User: What chemical problem does this site on the alphaproteobacterial endoribonuclease YbeY pose for a binder?

Reply: It combines an exposed strand edge, whose backbone offers hydrogen bonds, with nonpolar patches beside helices and a polar, histidine-rich pocket. A binder has to cover the greasy surface while supplying partners for any polar groups it buries. All structures and binding outcomes here are predicted from models of the complex, not measured.

User: These are the starting sequences, with the minibinder as our first incumbent.

Target: MVRMQAAVTAVWRETPMARELSKRRQVEISMLLTHDAQMRELNREYRGKNKPTNVLSFPGMDTDTLSVEGYDGPGLPSVALGDVVISLETAMAEAEDAGKALVDHVSHLTVHGLLHLLGYDHEDDEEAATMEALEVRILAHLHIDDPYAT

Binder: PDPTVKVVRVREVVDEDGNVVAYLIHIIINDEDVDPEEFPEPPPPSMSEVLELLRRRRRLKVYQ

Co-folded model of the target and the binder:
């Protein structure tokens, strides 16, 4: 839990948009730590791929509009940024294969998933380079080595 | 300055036999202190309930 709080703090330090979003608002995020069987079903249902994956992000709001519209609430000063789902089985296998501490790898997957909730993507090379560079800066706050170095 | 970031709830997610099959963690970020003990302690949700909550999100792109 302390590591997850540290990861979120590091994301906020490096993303002015996230800091603006949390001004005068309570930002809410959920994390689901699950297993490969459940992840496979989610990946199939939402991305059309019948296999597990390490992390999926479910945005709770339109990232082009930072507003409270779309909440079924009485105008509360909060916003649901979305959900990040991680398969611990895939994360453990990847950490072992890469020789990384599991907590460091889960921290990376958490940061990666949060950036998707904030509207970052990697559909083309330019977007990927931007998002990866940001991930490296955020992970440096957590003392985690650049995961993209070869 | 850094925001206040708190894990306010960790819920075990259970299957129909009561076995823990996942963990659901709620995180809140804001400029003010939040007292985690002020949040009600709900019973453990089923995996079916968690999946239904995910489906109730609007039709937004799901990212890997």
């Amino acid at each position: 839990m302390v590591r997850m709080q540290a990861a979120v703090t590091a994301v906020w330090r490096e993303t002015p948009m996230a800091r603006e979003l949390s001004k005068r608002r309570q930002v809410e995020i959920s994390m689901l730590l699950t297993h490969d069987a459940q992840m496979r079903e989610l990946n199939r249902e939402y991305r059309g791929k019948n296999k597990p994956t390490n992390v999926l992000s479910f945005p709770g709001m339109d990232t082009d509009t930072l507003s409270v519209e779309g909440y079924d609430g009485p105008g509360l000063p909060s916003v649901a940024l979305g959900d990040v789902v991680i398969s611990l089985e895939t994360a453990m296998a990847e950490a072992e294969d890469a020789g990384k501490a599991l907590v460091d790898h889960v921290s990376h997957l958490t940061v990666h998933g949060l950036l998707h909730l904030l509207g970052y993507d990697h559909e083309d090379d330019e977007e990927a380079a931007t998002m990866e560079a940001l991930e490296v800066r955020i992970l440096a706050h957590l003392h985690i080595d650049d995961p993209y170095a070869t | 300055p850094d925001p206040t970031v708190k894990v306010v709830r960790v819920r075990e997610v259970v299957d129909e036999d009561g076995n823990v099959v996942a963990y659901l963690i709620h995180i809140i970020i804001n400029d003010e202190d939040v007292d985690p003990e002020e949040f009600p302690e709900p019973p453990p949700p089923s995996m079916s309930e968690v999946l239904e909550l995910l489906r109730r999100r609007r039709r937004l792109k799901v990212y890997q």

What happens with the binder changes Pro3Asp, Ile25Lys and Lys61Arg? Pro3 rests on target Trp12, Ile25 lies among target Met1, Met4, Met31 and Leu33, and Lys61 forms salt bridges with target Asp121 and Glu123.

Reply: Predicted affinity is much lower. Arg61 preserves the salt bridges, but Asp3 leaves Trp12, and Lys25 keeps only its backbone hydrogen bond to target Met31. Putting charges against nonpolar surface is the likely cost, though neither change is isolated.

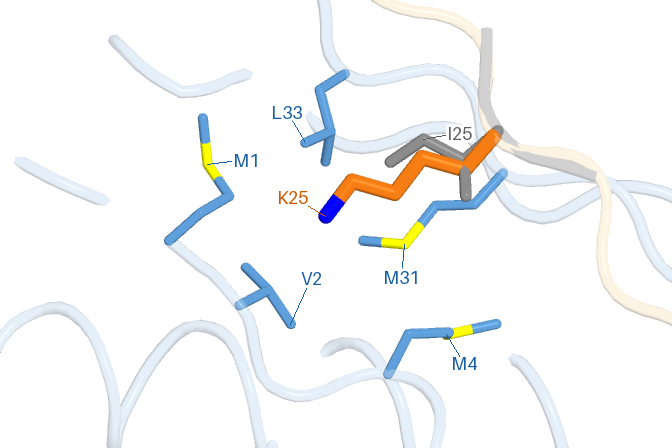
Ile25Lys near target Met1, Met4, Met31 and Leu33, with the old side chain gray, the new one orange and target residues blue. Each close-up shows one of several predicted models, with close polar atoms joined by dashes; the discussion ignores those that don't recur across predictions.

User: What about Lys61Arg with Tyr63Leu? Tyr63, in the binder's tail, touches target Pro59, His116 and Asp121, and pairs through its backbone with target Ser57.

Reply: Predicted binding is about the same. Arg61 again holds the salt bridges, while Leu63 retains Ser57 and His116 but gives up Pro59 and Asp121. The aromatic ring appears dispensable.

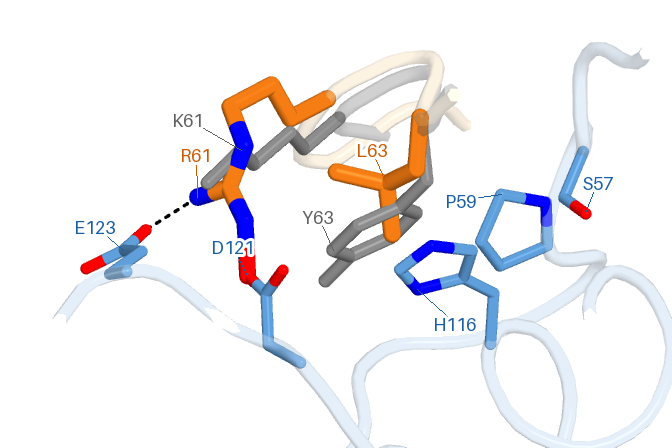
Tyr63Leu and Lys61Arg with target Ser57, Pro59, His116, Asp121 and Glu123.

User: And Leu51Ile with Leu60Ala? Leu51, on the binder's helix, meets target Leu42, while Leu60 in the tail covers target Pro59 and Gly60.

Reply: Computed binding holds steady. Ile51 still reaches Leu42 and Ala60 still reaches Pro59, which suggests that neither spot needs leucine's exact shape.

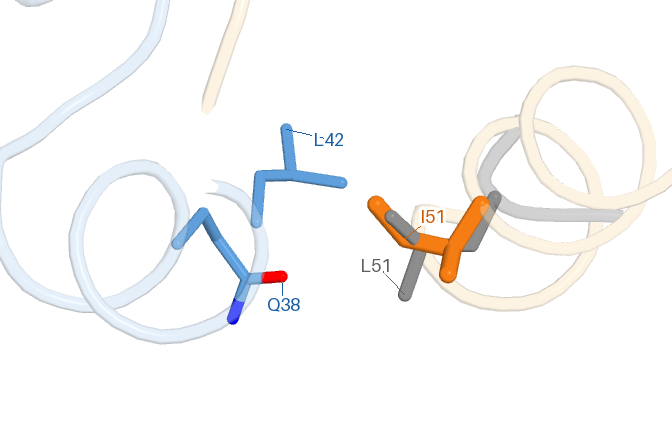
Leu51Ile beside target Gln38 and Leu42.

User: How do Asp31Tyr, Arg58Glu and Tyr63Ile fare? Loop residue Asp31 grazes target Ser22 and Lys23, helical Arg58 has no lasting partner, and Tyr63 lies by target Ser57 and His116.

Reply: There is no appreciable shift in predicted affinity. Tyr31 only brushes target Gln26, and Glu58 stays free, so both seem peripheral. Ile63 keeps His116 but loses the backbone bond to Ser57, with no evident net penalty.

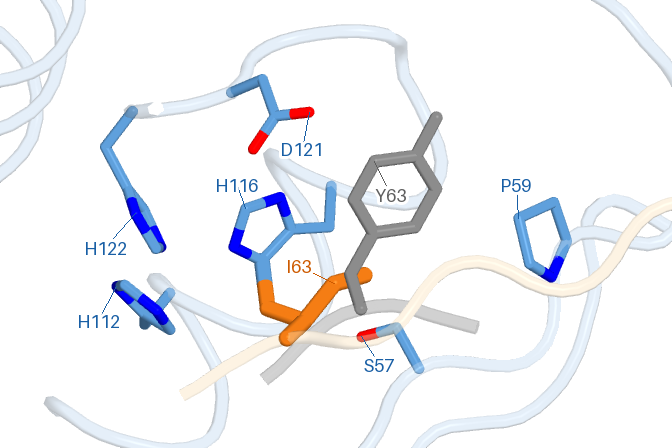
Tyr63Ile near target Ser57, Pro59, His116 and Asp121.

User: Suppose we make Ile28Ala and Tyr63Lys. Ile28, on the binder's second strand, touches target Gln26, and Tyr63 borders target Asp121.

Reply: Predicted affinity stays level. Ala28 still meets Gln26. Lys63 forms salt bridges with target Asp121 and Glu123, but binder Lys61 loses them, so one lysine may simply be replacing the other.

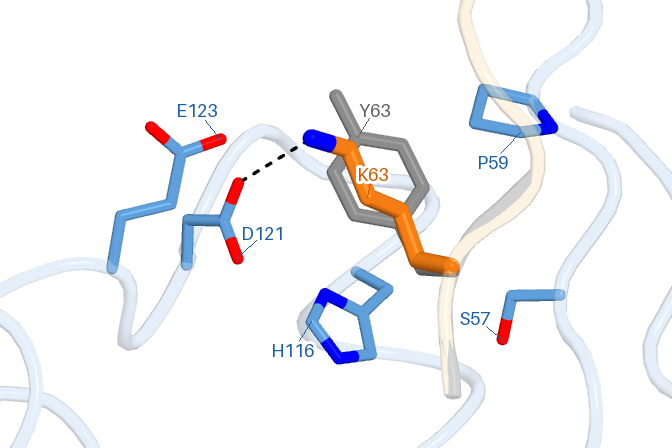
Tyr63Lys with target Ser57, His116, Asp121 and Glu123.

User: What of Ala22Gly, Leu60Arg and Lys61Arg? Ala22, on the second strand, sits against target Leu32 and Thr34; Leu60 covers target Pro59, and Lys61 pairs with the target's Asp121 and Glu123.

Reply: Computed binding is essentially unchanged. Yet Gly22 and Arg60 make only glancing contact, and Arg61 loses the salt bridges, merely skimming target Ser57. These interactions probably contribute little.

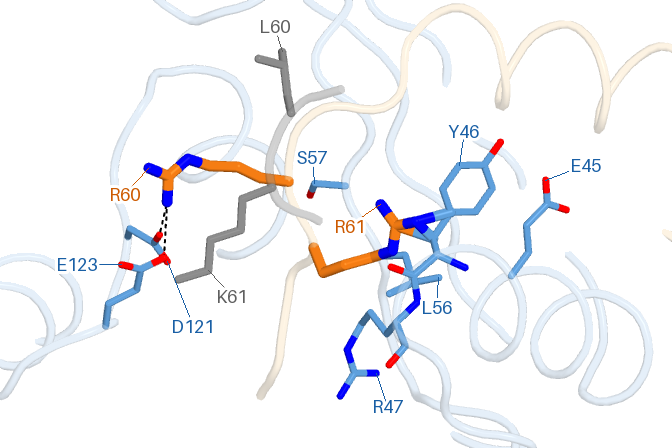
Lys61Arg and Leu60Arg near target Arg47, Ser57, Asp121 and Glu123, with the old binder laid onto the new pose.

User: Consider Leu24Asp, Ile27Asp and Leu60Arg. On the second strand, Leu24 touches target Leu32, while Ile27 touches target Met4 and pairs with the backbone of target Ile29. Leu60 lies over target Pro59.

Reply: Predicted affinity falls sharply, and the binder cannot be placed reliably enough to describe new contacts. Arg60 is tolerated in the previous design, so suspicion rests on the aspartates, which are poor strand formers and costly to bury.

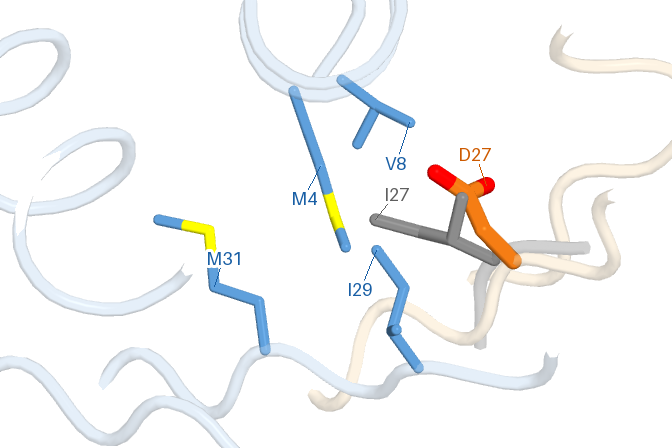
Ile27Asp with target Met4, Val8, Ile29 and Met31.

User: What follows from Val7Met, Ala22Glu and Leu54Phe? Val7, on the first strand, contacts target Met1 and Gln5. Ala22 meets target Leu32 and Thr34, and helical Leu54 nestles among target Leu42, Phe58 and Asp83.

Reply: Predicted binding is weaker. Glu22 gains a hydrogen bond to Thr34, and Phe54 extends to target Tyr46 and Val85, but Met7 loses its hold and binder Val50 leaves target Leu32. The larger side chains may disturb the fit despite their added contacts.

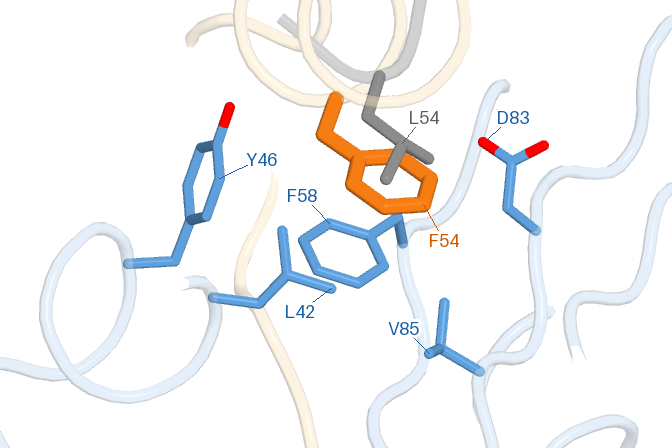
Leu54Phe among target Leu42, Tyr46, Phe58, Asp83 and Val85.

User: How about Leu24Tyr and Asn30Asp? Leu24 leans on target Leu32, and Asn30, ending the second strand, on target Gln26.

Reply: The design has much the same predicted affinity as the incumbent. Tyr24 keeps Leu32 and adds target Ser30, while Asp30 hydrogen-bonds to Gln26. A ring can apparently provide the nonpolar cover at position 24 that aspartate would not.

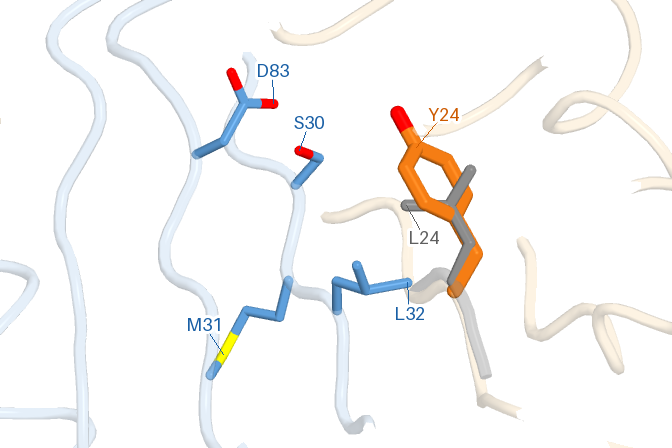
Leu24Tyr beside target Ser30 and Leu32.

User: What do Ile29Phe and Val50Thr do? Binder Ile29, on the second strand, fits among target Val8, Trp12, Val27 and Ile29. Val50, on the helix, touches target Leu32.

Reply: Computed binding goes down steeply. Phe29 retains Val8, Trp12 and the backbone bond to Val27 but loses the other packing, and binder Val7 comes away from target Met1 and Gln5. Thr50 still touches Leu32. The ring may be too bulky, although threonine's hydroxyl on a greasy patch could also be responsible.

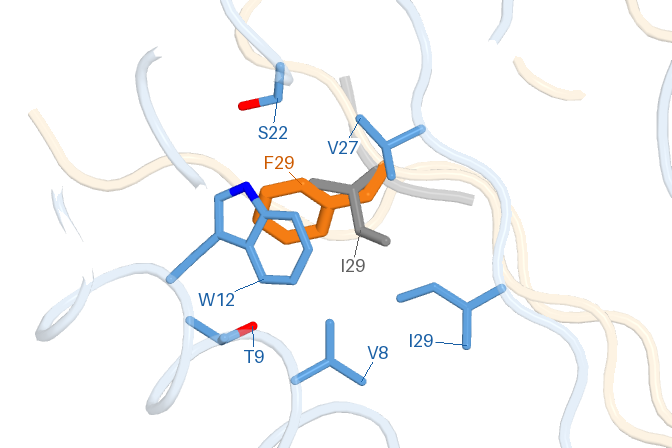
Ile29Phe among target Val8, Trp12, Val27 and Ile29.

User: And Lys6Ser with Arg57Leu? Lys6, on the first strand, just brushes target Gln5, while helical Arg57 forms a salt bridge with target Asp83.

Reply: Predicted affinity hardly moves. Ser6 remains marginal, and Leu57 only grazes target Met61 and Asp83. The lost salt bridge may be worth little because water competes for both charges.

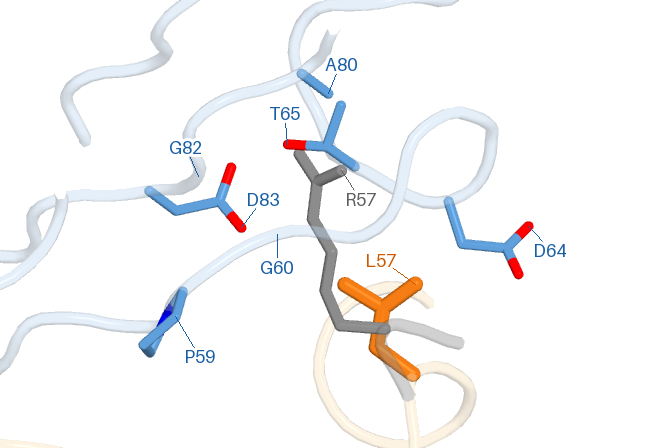
Arg57Leu near target Pro59, Gly60 and Asp83.

User: What happens with Met47Trp and Tyr63Leu? Met47, on the helix, touches target Gln38, and Tyr63 contacts target Ser57, Pro59, His116 and Asp121.

Reply: Predicted affinity rises, and this design becomes the incumbent, carrying both changes forward. Trp47 spans target Leu32, Gln38 and Leu42 and hydrogen-bonds to target Glu41. Leu63 keeps Ser57 and His116. Since Tyr63Leu appears earlier in a design with no gain, the likelier source is the indole, with its broad nonpolar face and NH donor.

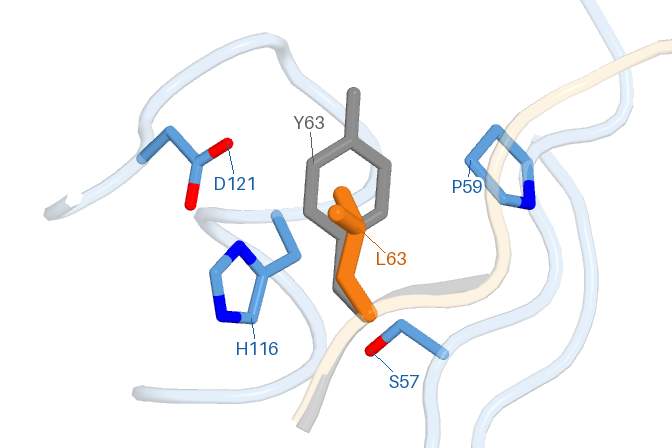
Tyr63Leu with target Ser57, Pro59, His116 and Asp121.

User: From there, what about Tyr23Arg, Leu24Ile and Leu63Gln? Tyr23 pairs with the backbone of target Leu33, Leu24 touches target Leu32, and Leu63 meets target Ser57 and His116.

Reply: Predicted binding is comparable. Each new residue keeps those partners, although binder Ile25 loses packing against target Met31 and binder Ile27 against target Met4. Positions 23 and 63 bond through their backbones, which may explain their tolerance.

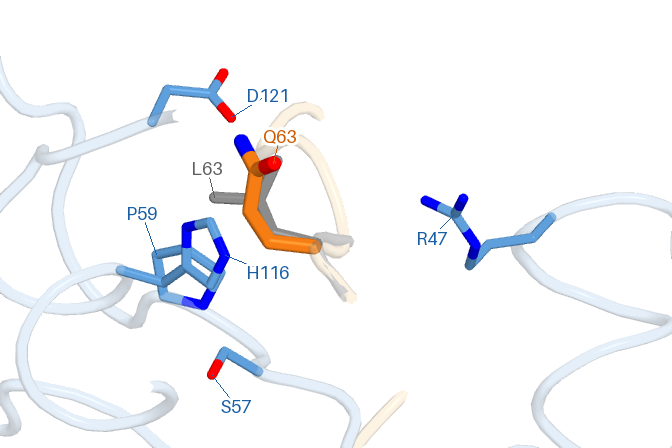
Leu63Gln near target Ser57, Pro59 and His116.

User: How do Val7Asp and Leu51Phe compare? Val7 contacts target Met1 and Gln5, while Leu51 now only skims target Glu41, Leu42 and Tyr46.

Reply: Together they are expected to reduce affinity. Phe51 settles against target Glu41, Leu42 and Glu45, but Asp7 finds no stable partner, and binder Ile27 leaves target Met4. Loosening along the target's first helix plausibly outweighs the ring's new contacts.

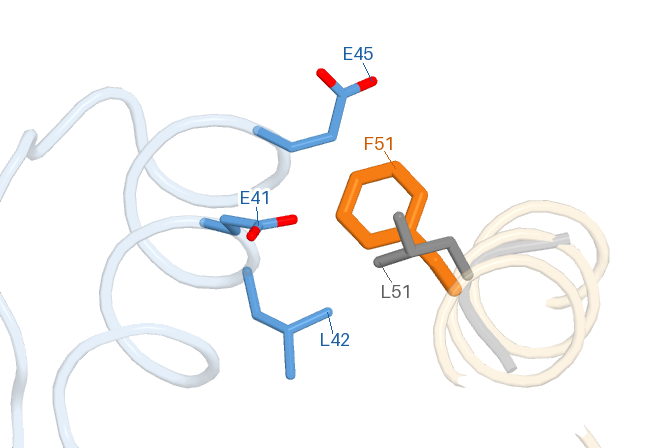
Leu51Phe against target Glu41, Leu42 and Glu45.

User: What about Val7Tyr, Val21His and Leu60Phe? Val7 lies against target Met1 and Gln5. Val21, on the second strand, touches target Gln38 and bonds through its backbone to target Thr34. Leu60 now covers the target loop from Pro59 to Asp62.

Reply: Predicted affinity is lower. His21 and Phe60 keep their partners, whereas Tyr7 disengages and binder Ile25 and Ile27 both lose target Met4. Methionine, aspartate and tyrosine all detach at position 7, hinting that shape matters there as well as polarity.

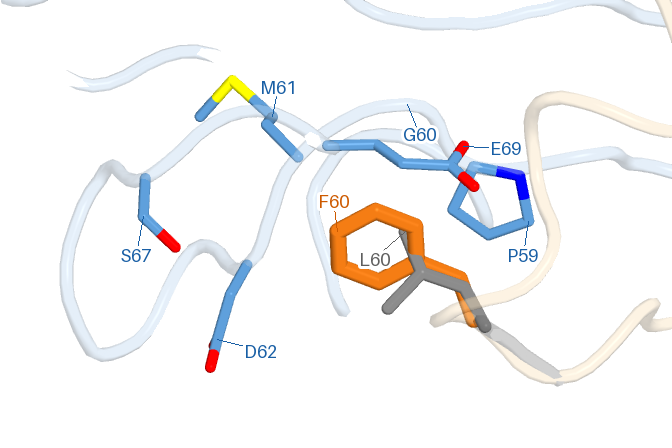
Leu60Phe along target Pro59, Gly60, Met61 and Asp62.

User: What comes of Val7Ile, Ile29Val and Asn30Gly? Val7 touches target Met1 and Gln5, binder Ile29 sits among target Val8, Trp12, Val27 and Ile29, and Asn30 meets target Gln26.

Reply: Computed binding goes up, and all three changes pass into the new incumbent. Ile7 keeps Met1 and Gln5, perhaps because it shares valine's branching near the backbone. Val29 retains just Trp12 and the backbone bond to Val27, and Gly30 grazes target Ser22. These sparser contacts do not explain the gain, and no single change can be credited.

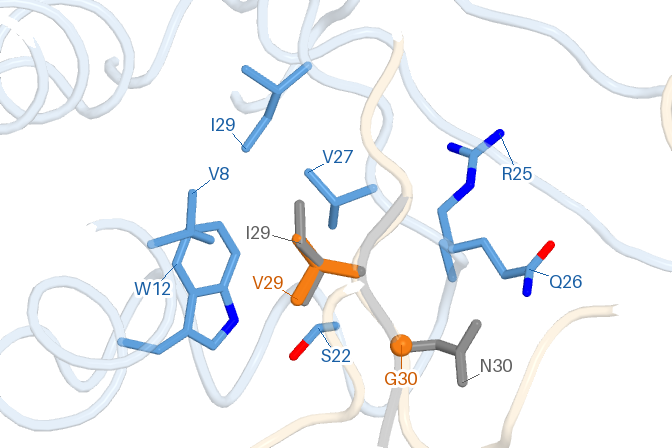
Ile29Val and Asn30Gly near target Val8, Trp12, Ser22, Gln26 and Val27.

User: And Tyr23His, Leu60Asn and Gln64Asn? Tyr23 pairs with target Leu33, and Leu60 covers the target's Pro59 loop. Terminal Gln64 hydrogen-bonds to target Arg47 and Thr53, and through its backbone to target His112, His116 and His122.

Reply: Predicted affinity is effectively unaltered. His23 preserves the pairing, and Asn60 hydrogen-bonds to the backbone of target Met61. Asn64 keeps Thr53 and the histidines, trading the Arg47 hydrogen bond for one to the backbone of target Val55. Either amide seems to suit this polar pocket.

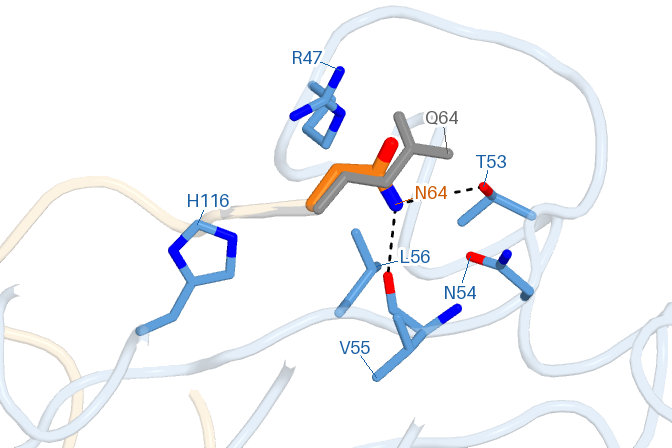
Gln64Asn with target Arg47, Thr53, Val55 and His116.

User: What about Val20Leu, Leu60Met and Leu63Glu? Loop residue Val20 brushes target His35, Leu60 lies along target Pro59 to Asp62, and Leu63 meets target Ser57 and His116.

Reply: Computed binding stays about where it is. Leu20 remains peripheral, Met60 moves to target Tyr46 and Phe58, which binder Val62 vacates, and Glu63 touches target Val55 and His116 without the Ser57 bond. The tail seems able to rearrange at little cost.

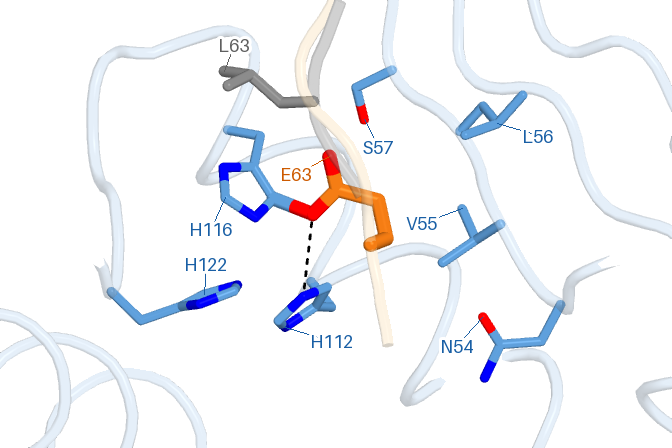
Leu63Glu near target Val55, Ser57 and His116, with the old binder laid onto the new pose.

User: Which design is best overall?

Reply: It is the incumbent carrying Val7Ile, Ile29Val, Asn30Gly, Met47Trp and Tyr63Leu. Its modelled interface is confident, and its predicted affinity is much higher than the starting binder's.

Its sequence is: PDPTVKIVRVREVVDEDGNVVAYLIHIIVGDEDVDPEEFPEPPPPSWSEVLELLRRRRRLKVLQ

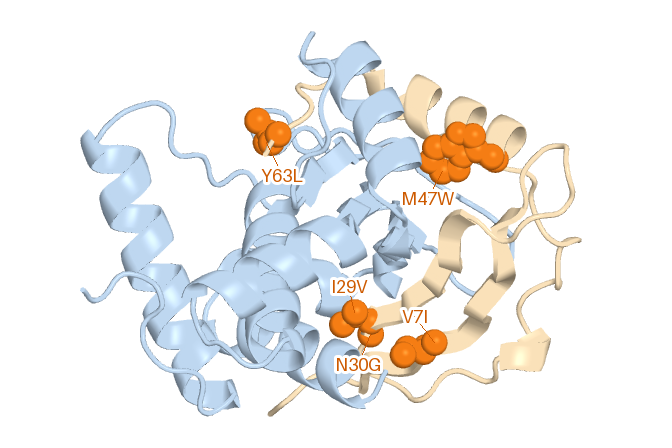
The whole final complex, with the target pale blue, the binder pale orange and side chains that differ from the start as orange spheres.

User: So what does this target want from a binder?

Reply: The predictions favor a strand that pairs with the target's backbone from Val27 to Leu33, with nonpolar side chains at binder positions 24, 25 and 27 covering target Leu32, Met31 and Met4. They favor compact, branched residues at binder position 7, against target Met1 and Gln5, and at position 29, against target Trp12.

On the binder's helix, the preferred design has tryptophan at position 47, spanning target Leu32 and Leu42 and bonding to Glu41, with Val50 and Leu54 continuing the nonpolar face. In the tail, either glutamine or asparagine at position 64 holds the histidine pocket, while positions 60 and 63 accept varied chemistry and the salt bridges at 57 and 61 look optional.

Because the changes come in groups, the warnings are inferences. The predictions disfavor charges at the strand's nonpolar contacts, rings at position 29, and long, aromatic or acidic side chains at position 7. Extra contacts from a bulkier residue are no sure gain if the binder loosens elsewhere.